A nanobody against an acyl carrier protein from Alienimonas

The surface covered by the starting nanobody is largely acidic, and takes in a helix near the target's C-terminus, an aspartate-rich loop and a stretch near the N-terminus. The target is an acyl carrier protein from Alienimonas, or possibly one domain of it. All complexes described here are computer models, and the binding outcomes are predicted from them, not measured.

Target sequence: MTASQASPDAAHPAPAIRAFVHEQFPLAAQRDLSDDDSLLDSGAVDSLGILDLVGFLESRFEIQIADEDVVGEHFDSVAAMAEFVESKRAGI

Starting nanobody: QVQLQESGGGLVQAGGSLRLSCAASGITSSSNPMAWYRQTPGKQRERIAIIFRNGNTAYVDSVKGRFTISRDDAKNTMYLQMNSLIPEDTAVYYCNLYSYGRREGEDFWGRGTQVTVSS

Predicted complex (target, then binder):
Amino acid sequence: MTASQASPDAAHPAPAIRAFVHEQFPLAAQRDLSDDDSLLDSGAVDSLGILDLVGFLESRFEIQIADEDVVGEHFDSVAAMAEFVESKRAGI
Amino acid sequence: QVQLQESGGGLVQAGGSLRLSCAASGITSSSNPMAWYRQTPGKQRERIAIIFRNGNTAYVDSVKGRFTISRDDAKNTMYLQMNSLIPEDTAVYYCNLYSYGRREGEDFWGRGTQVTVSS
């Protein structure tokens, strides 16, 4: 049980997304934003940053993100992006 | 500190139904994603159903149409309704909750509940 994150299920996407956000957006790292903190309202990510996030999610998690999926509901926080990635992996 | 407690397991004949419950305590925010896993001896633990923060659900093919995951946020309790049970459903069923965090998130697990389906 204690080693379940090395299980055959893919690792939860949040740690990789968090790492990318903190590396690519200095304000997010400086402010130590939590997974639920708004990246847009905090000013850590702007519209060009959203494009970087789309590219990262597609590449890292091997998913396709349609234009209609590029909305704040999915991209406003690390948690929102993690939930979105998980739903795409599950075929939703 | 998050604690998860499963209940509702037991022995049931093939074709029967069981409802599993997972009570969560120690959570500070609403609606964390939660899932049911199961494990048979000698095999790896398998996620069979998940309920996301927004209420969407997903299932592995082997349980689609027979199992239904749901959540009562007021009680911090997740359920798994298992219908049309078959002997292959015999396993220990584990409740899982993922808690988002500042530097790292963490999976929390219950102790498991045995479900045994006799033919």
């Amino acid at each position: 049980m204690t080693a379940s994150q090395a299980s055959p299920d893919a690792a939860h996407p949040a740690p990789a997304i968090r790492a990318f956000v903190h590396e690519q957006f200095p304000l997010a790292a400086q402010r130590d934003l939590s997974d639920d903190d708004s990246l847009l309202d905090s000013g850590a990510v702007d519209s060009l940053g959203i494009l970087d996030l789309v590219g990262f999610l597609e590449s890292r998690f091997e998913i396709q993100i349609a234009d209609e999926d590029v909305v704040g509901e999915h991209f406003d926080s690390v948690a929102a992006m993690a939930e979105f990635v998980e739903s795409k992996r599950a075929g939703i | 500190q998050v604690q998860l407690q499963e209940s509702g397991g037991g022995l049931v004949q093939a074709g029967g139904s069981l409802r599993l419950s997972c009570a969560a305590s120690g959570i500070t925010s609403s609606s964390n994603p939660m899932a049911w896993y199961r494990q048979t001896p000698g095999k790896q633990r398998e996620r069979i159903a998940i309920i996301f923060r927004n209420g969407n659900t997903a299932y592995v093919d082997s349980v689609k149409g027979r199992f239904t995951i749901s959540r009562d946020d007021a009680k911090n309790t997740m359920y798994l309704q298992m219908n049309s049970l078959i002997p292959e459903d015999t396993a220990v069923y584990y409740c899982n909750l993922y808690s988002y965090g500042r530097r790292e998130g963490e999976d929390f697990w219950g102790r498991g509940t045995q479900v045994t389906v006799s033919s």

Residues are numbered sequentially along each chain, not by an antibody scheme. At the outset, the binder's CDR1 and CDR2 lie against the helix bearing target E83, E86 and S87, while CDR3 reaches target H12, A14 and the loop around D35. Framework residues also take part, with binder Q44 resting on target P8 and binder R47 forming a salt bridge to target E86. Each round makes one replacement in the parent sequence, the best design up to that point, and is judged against it.

Round 1. The CDR2 replacement F52Y underperforms the parent sequence in silico. Binder F52 lies against target E83, E86, S87 and I92, whereas the tyrosine variant yields no reliable model of the complex. Tyrosine differs only by a hydroxyl at the tip of the ring, so this site may lack room for a longer, more polar side chain. F52 stays.

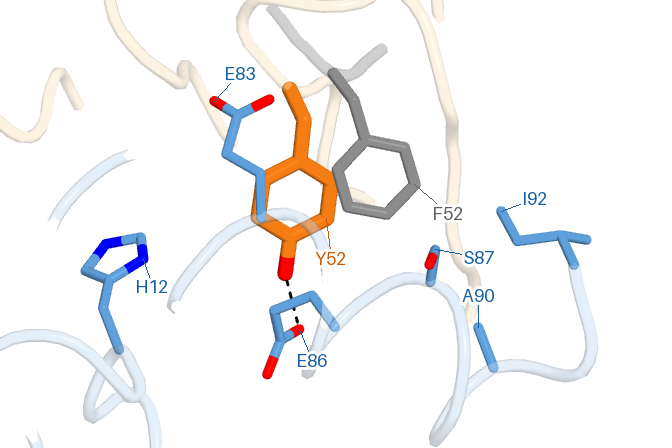
F52Y near target E83, E86, S87 and I92, with the old side chain in gray, the new one in orange and target residues in blue. Dashes in these pictures mark polar contacts in a single prediction; the text counts only contacts that most of the models share.

Round 2. Y98W, in CDR3, leaves predicted binding about the same. Binder Y98 packs against target H12 and A14. The larger indole keeps H12, gives up A14 and reaches P13, A82, E83 and E86, while binder R47 adds packing against E86. In exchange, binder Y100 loses target A82, G101 loses its backbone-to-backbone hydrogen bond with target D35, and R103 loses its backbone hydrogen bond to target R18. The gains and losses appear to cancel, and the replacement is not kept.

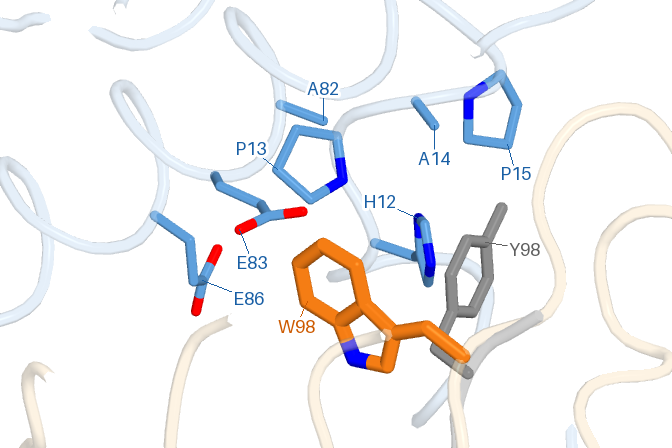
Y98W with target H12, P13, A14, A82, E83 and E86.

Round 3. At the same position, Y98R is predicted to weaken binding. The tyrosine's packing on target H12 and A14 gives way to a complex that cannot be modeled with confidence. Although arginine might seem suited to an acidic target, this patch probably prefers a broad aromatic face to a flexible, charged chain. The parent sequence keeps Y98.

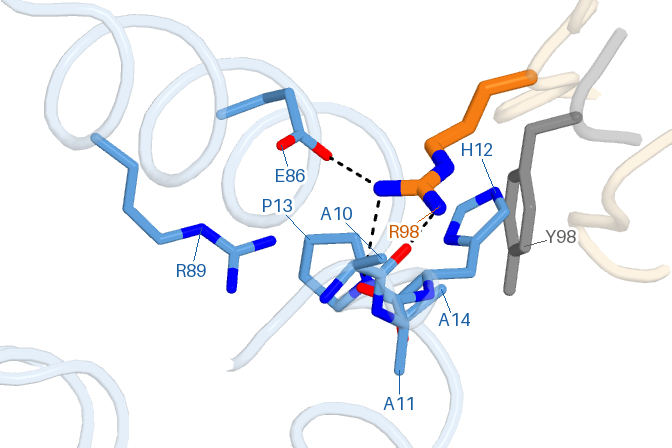
Y98R with target H12, P13, A14, E86 and R89.

Round 4. F52L, in CDR2, outperforms the parent sequence in silico by a wide margin. Of the phenylalanine's partners, target E83, E86, S87 and I92, leucine retains only S87. New contacts form elsewhere: binder A58 packs against target A90, Y98 hydrogen-bonds to target R18, and W109 meets target A10. Taken with the tyrosine result, this suggests that an aromatic ring is too bulky here and that a smaller hydrophobic group lets the rest of the nanobody settle. L52 is carried forward.

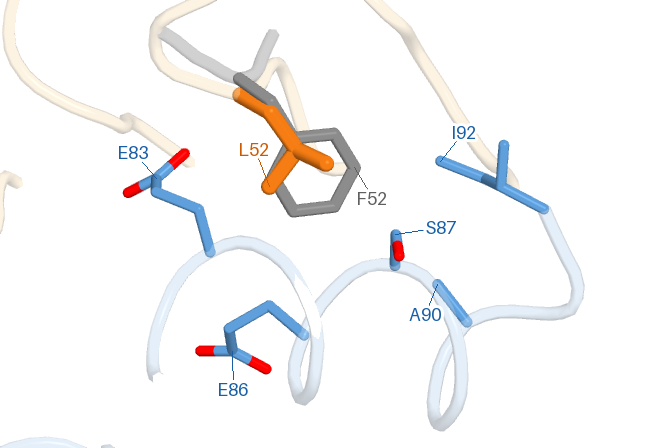
F52L beside target E83, E86, S87, A90 and I92.

Round 5. Predicted binding weakens with D107F in CDR3. Binder D107 only grazes target A10 and H12. The phenylalanine packs against D9 and H12, but binder W109 loses its contact with A10. Placing a hydrophobic ring beside a charged residue at the edge of the interface may be a poor trade, though the contacts do not settle the cause. D107 is retained.

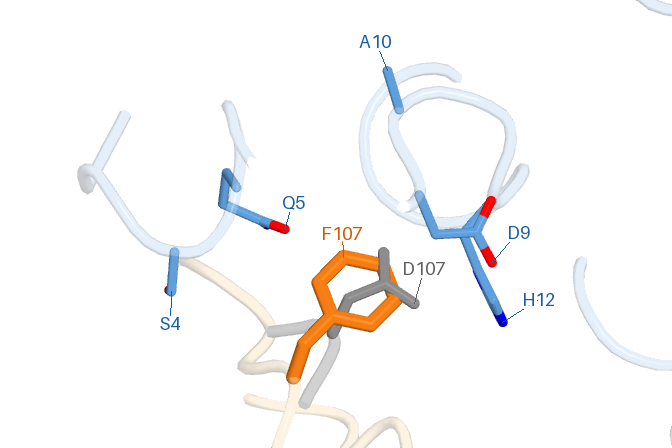
D107F near target D9, A10 and H12.

Round 6. The CDR3 replacement Y100F underperforms sharply in silico. Binder Y100 packs against target H12, A14, D35, A79, A82 and E83, and also hydrogen-bonds to E83. Phenylalanine preserves this packing except at E83, and without a hydroxyl it cannot make that hydrogen bond. Binder L52 picks up contact with E83, and W109 loses target A10. Since the ring keeps most of its neighbors, the missing hydroxyl is the likely cause, and Y100 stays.

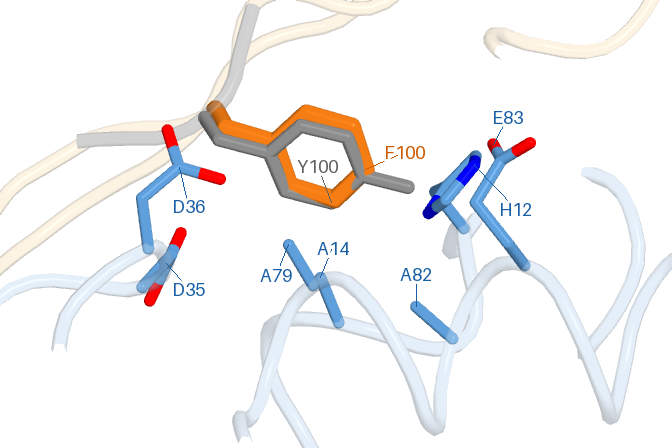
Y100F among target H12, A14, D35, A79, A82 and E83.

Round 7. Y100G is predicted to weaken binding greatly. Glycine removes both the hydroxyl that bonds to target E83 and the ring that spans the N-terminal stretch, the acidic loop and the helix. No dependable bound arrangement emerges. The two replacements at this position point to the whole tyrosine as a central anchor, and it remains in the parent sequence.

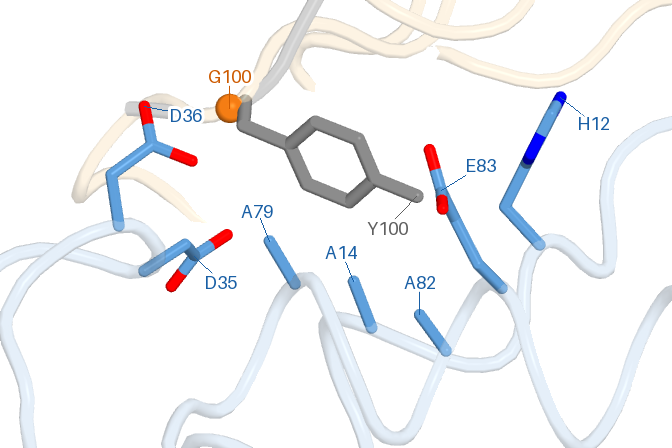
Y100G with target H12, A14, D35, A79, A82 and E83.

Round 8. With A58E in CDR2, the nanobody strongly underperforms its parent sequence in silico. The methyl group of binder A58 rests against target A90 and I92, and the glutamate variant has no well-defined placement on the target. A longer, charged side chain plausibly both crowds this nonpolar patch and brings negative charge toward an acidic helix. A58 is kept.

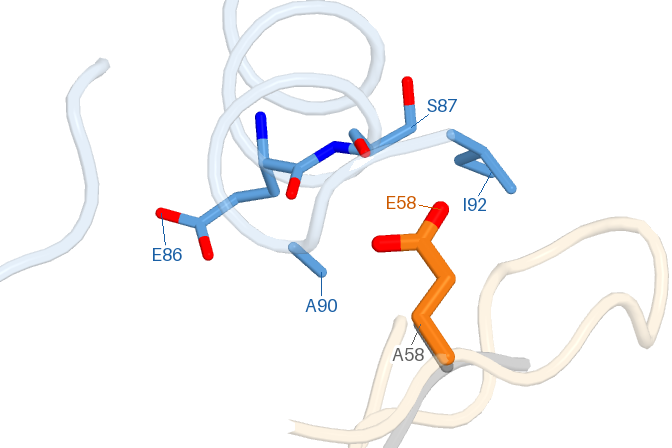
A58E near target E86, S87, A90 and I92.

Round 9. Shortening an acidic CDR3 side chain through E104D makes no appreciable difference in silico. Binder E104 only brushes target R18, and the aspartate has no lasting contact with the target. Binder W109 again loses target A10, this time at no evident cost, so that contact seems to matter little. The parent sequence keeps E104.

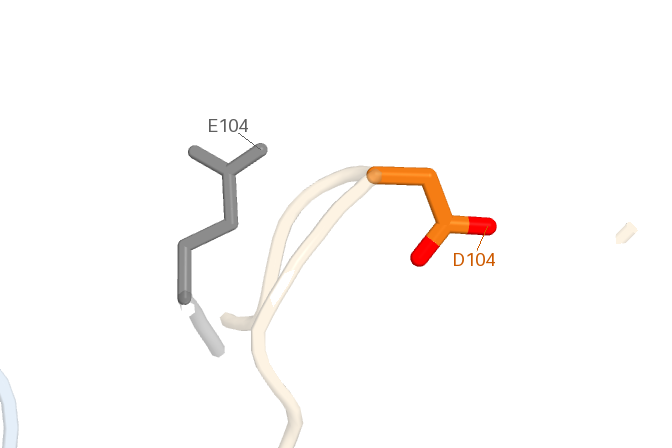
E104D, with the old binder superimposed on the new pose and no target residue near enough to draw.

Round 10. A large drop in predicted binding follows G101R in CDR3. Binder G101 hydrogen-bonds through its backbone to target D35, including a link to that residue's own backbone. The arginine variant gives no trustworthy complex, despite carrying a charge complementary to the aspartate. Such a close main-chain approach may need glycine's small size or its unusual range of backbone angles. G101 stays.

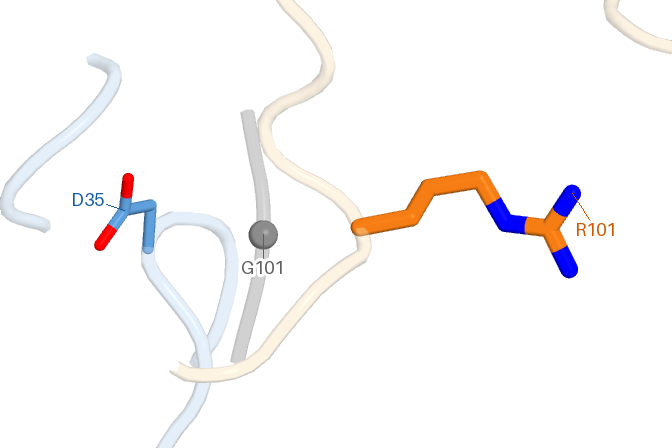
G101R next to target D35.

Round 11. P33L, in CDR1, is predicted to weaken binding substantially. Binder P33 sits against target E83, while the leucine variant finds no convincing position on the target. Proline is compact and restrains the backbone, so leucine could either crowd the helix or loosen the loop; the models do not distinguish these explanations. P33 is retained.

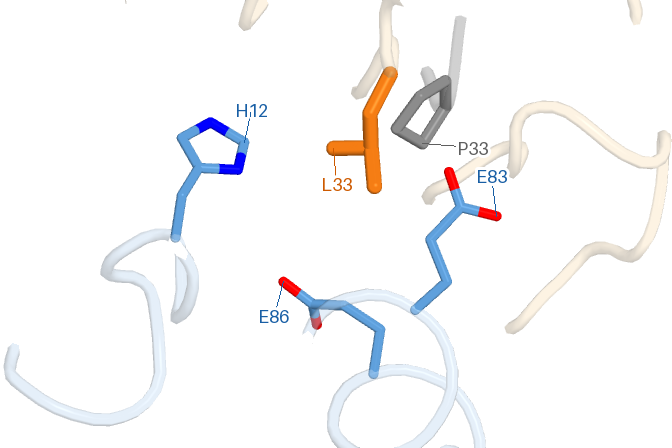
P33L with target H12, E83 and E86.

Round 12. Y98W, now made in a parent sequence carrying L52, outperforms it in silico. Here binder Y98 packs against target H12, A14 and P15 and hydrogen-bonds to R18. Tryptophan holds the same packing partners without that bond. Binder R103 also loses its salt bridge to target D32, and W109 loses target A10. The contacts alone do not explain the gain, although the wider indole may cover the patch better. Because this replacement was neutral alongside F52, its benefit appears to depend on the residue at binder position 52. W98 is carried forward.

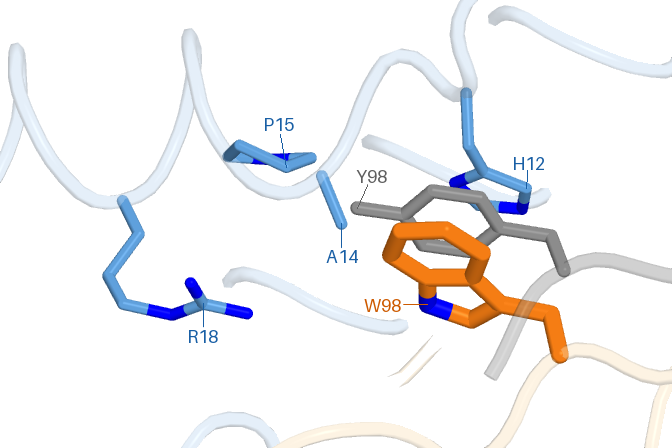
Y98W with target H12, A14, P15 and R18.

Round 13. S31T, in CDR1, underperforms in silico. Neither the serine nor the threonine makes persistent contact with the target, so the interface offers no direct explanation. An effect of the branched side chain on loop shape is possible. The parent sequence keeps S31.

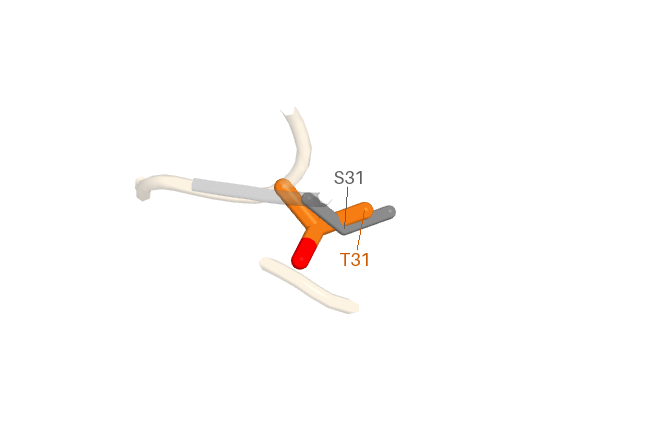
S31T, with no target residue close enough to be shown.

Round 14. Reversing a CDR2 charge with R53E is predicted to weaken binding severely. Binder R53 forms a salt bridge with target D36, packs against E83 and makes a backbone hydrogen bond to it. With glutamate, the complex cannot be placed reliably. The likely reason is that an attraction to D36 becomes repulsion from both acidic residues. R53 stays.

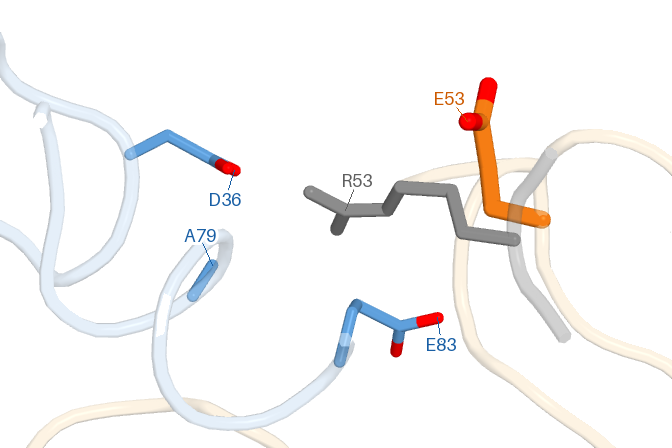
R53E near target D36, A79 and E83, with the variant superimposed on the earlier design's pose.

Round 15. The CDR3 replacement R103G is predicted to strengthen binding. In this parent sequence, binder R103 no longer has a stable partner on the target, and the glycine makes only a glancing contact with target R18. That is too little to account for the result. Removing an unpaired positive charge near R18, or freeing the loop's backbone, may help CDR3 fit. G103 is carried forward.

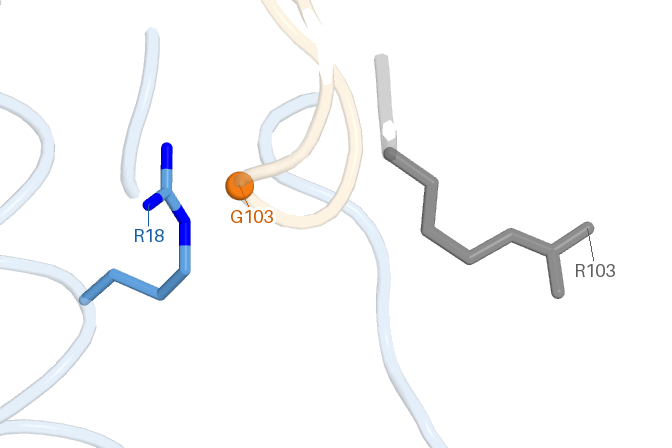
R103G near target R18, with the old binder superimposed on the new pose.

Round 16. Predicted binding is essentially unchanged by G105S in CDR3. Neither residue engages the target steadily, which is consistent with a position that tolerates a small polar side chain without profiting from it. G105 is retained.

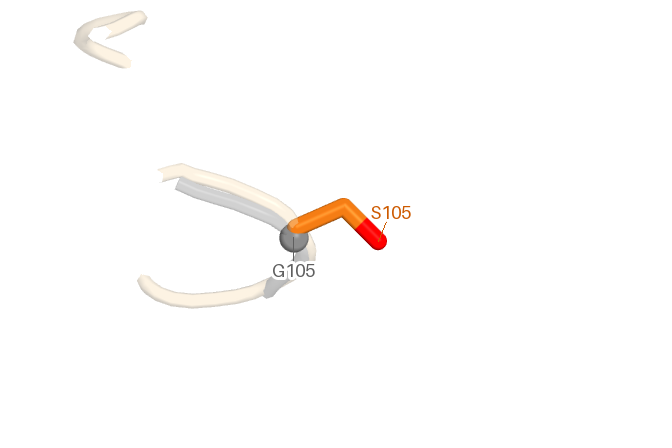
G105S, with no target residue within drawing range.

The best design overall combines F52L, Y98W and R103G. It far outperforms the starting nanobody in silico, and its interface is modeled with confidence.

Final nanobody: QVQLQESGGGLVQAGGSLRLSCAASGITSSSNPMAWYRQTPGKQRERIAIILRNGNTAYVDSVKGRFTISRDDAKNTMYLQMNSLIPEDTAVYYCNLWSYGRGEGEDFWGRGTQVTVSS

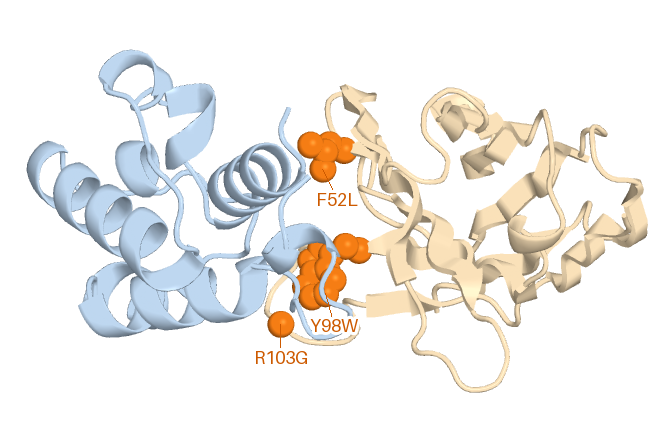
The whole final complex, with the target in pale blue, the binder in pale orange and the side chains that differ from the start as orange spheres.

The predictions favor a binder anchored by a tyrosine at position 100, with its ring between target H12, A14, D35, A79 and A82 and its hydroxyl available to E83. Beside it, they favor glycine at 101 for backbone bonding to target D35, and an aromatic residue at 98 over target H12, A14 and P15, preferably tryptophan when L52 is present. Along the target's C-terminal helix and tail, compact nonpolar binder residues do best: P33 against E83, L52 against S87 and A58 against I92.

Charge is favored where it has a partner, most clearly binder R53 with target D36. The final model also pairs binder R47 with target E86, R102 with D32, and E106 with R18, although E106 lies near the like-charged D35 and none of these binder positions was varied. At binder position 103, where arginine had lost its partners, glycine is preferred. The predictions argue against acidic residues at binder positions 53 and 58, aromatic rings at 52 and 107, leucine at 33, threonine at 31 and loss of the Y100 hydroxyl. They also disfavor arginine at 98 or 101, however acidic the target is overall.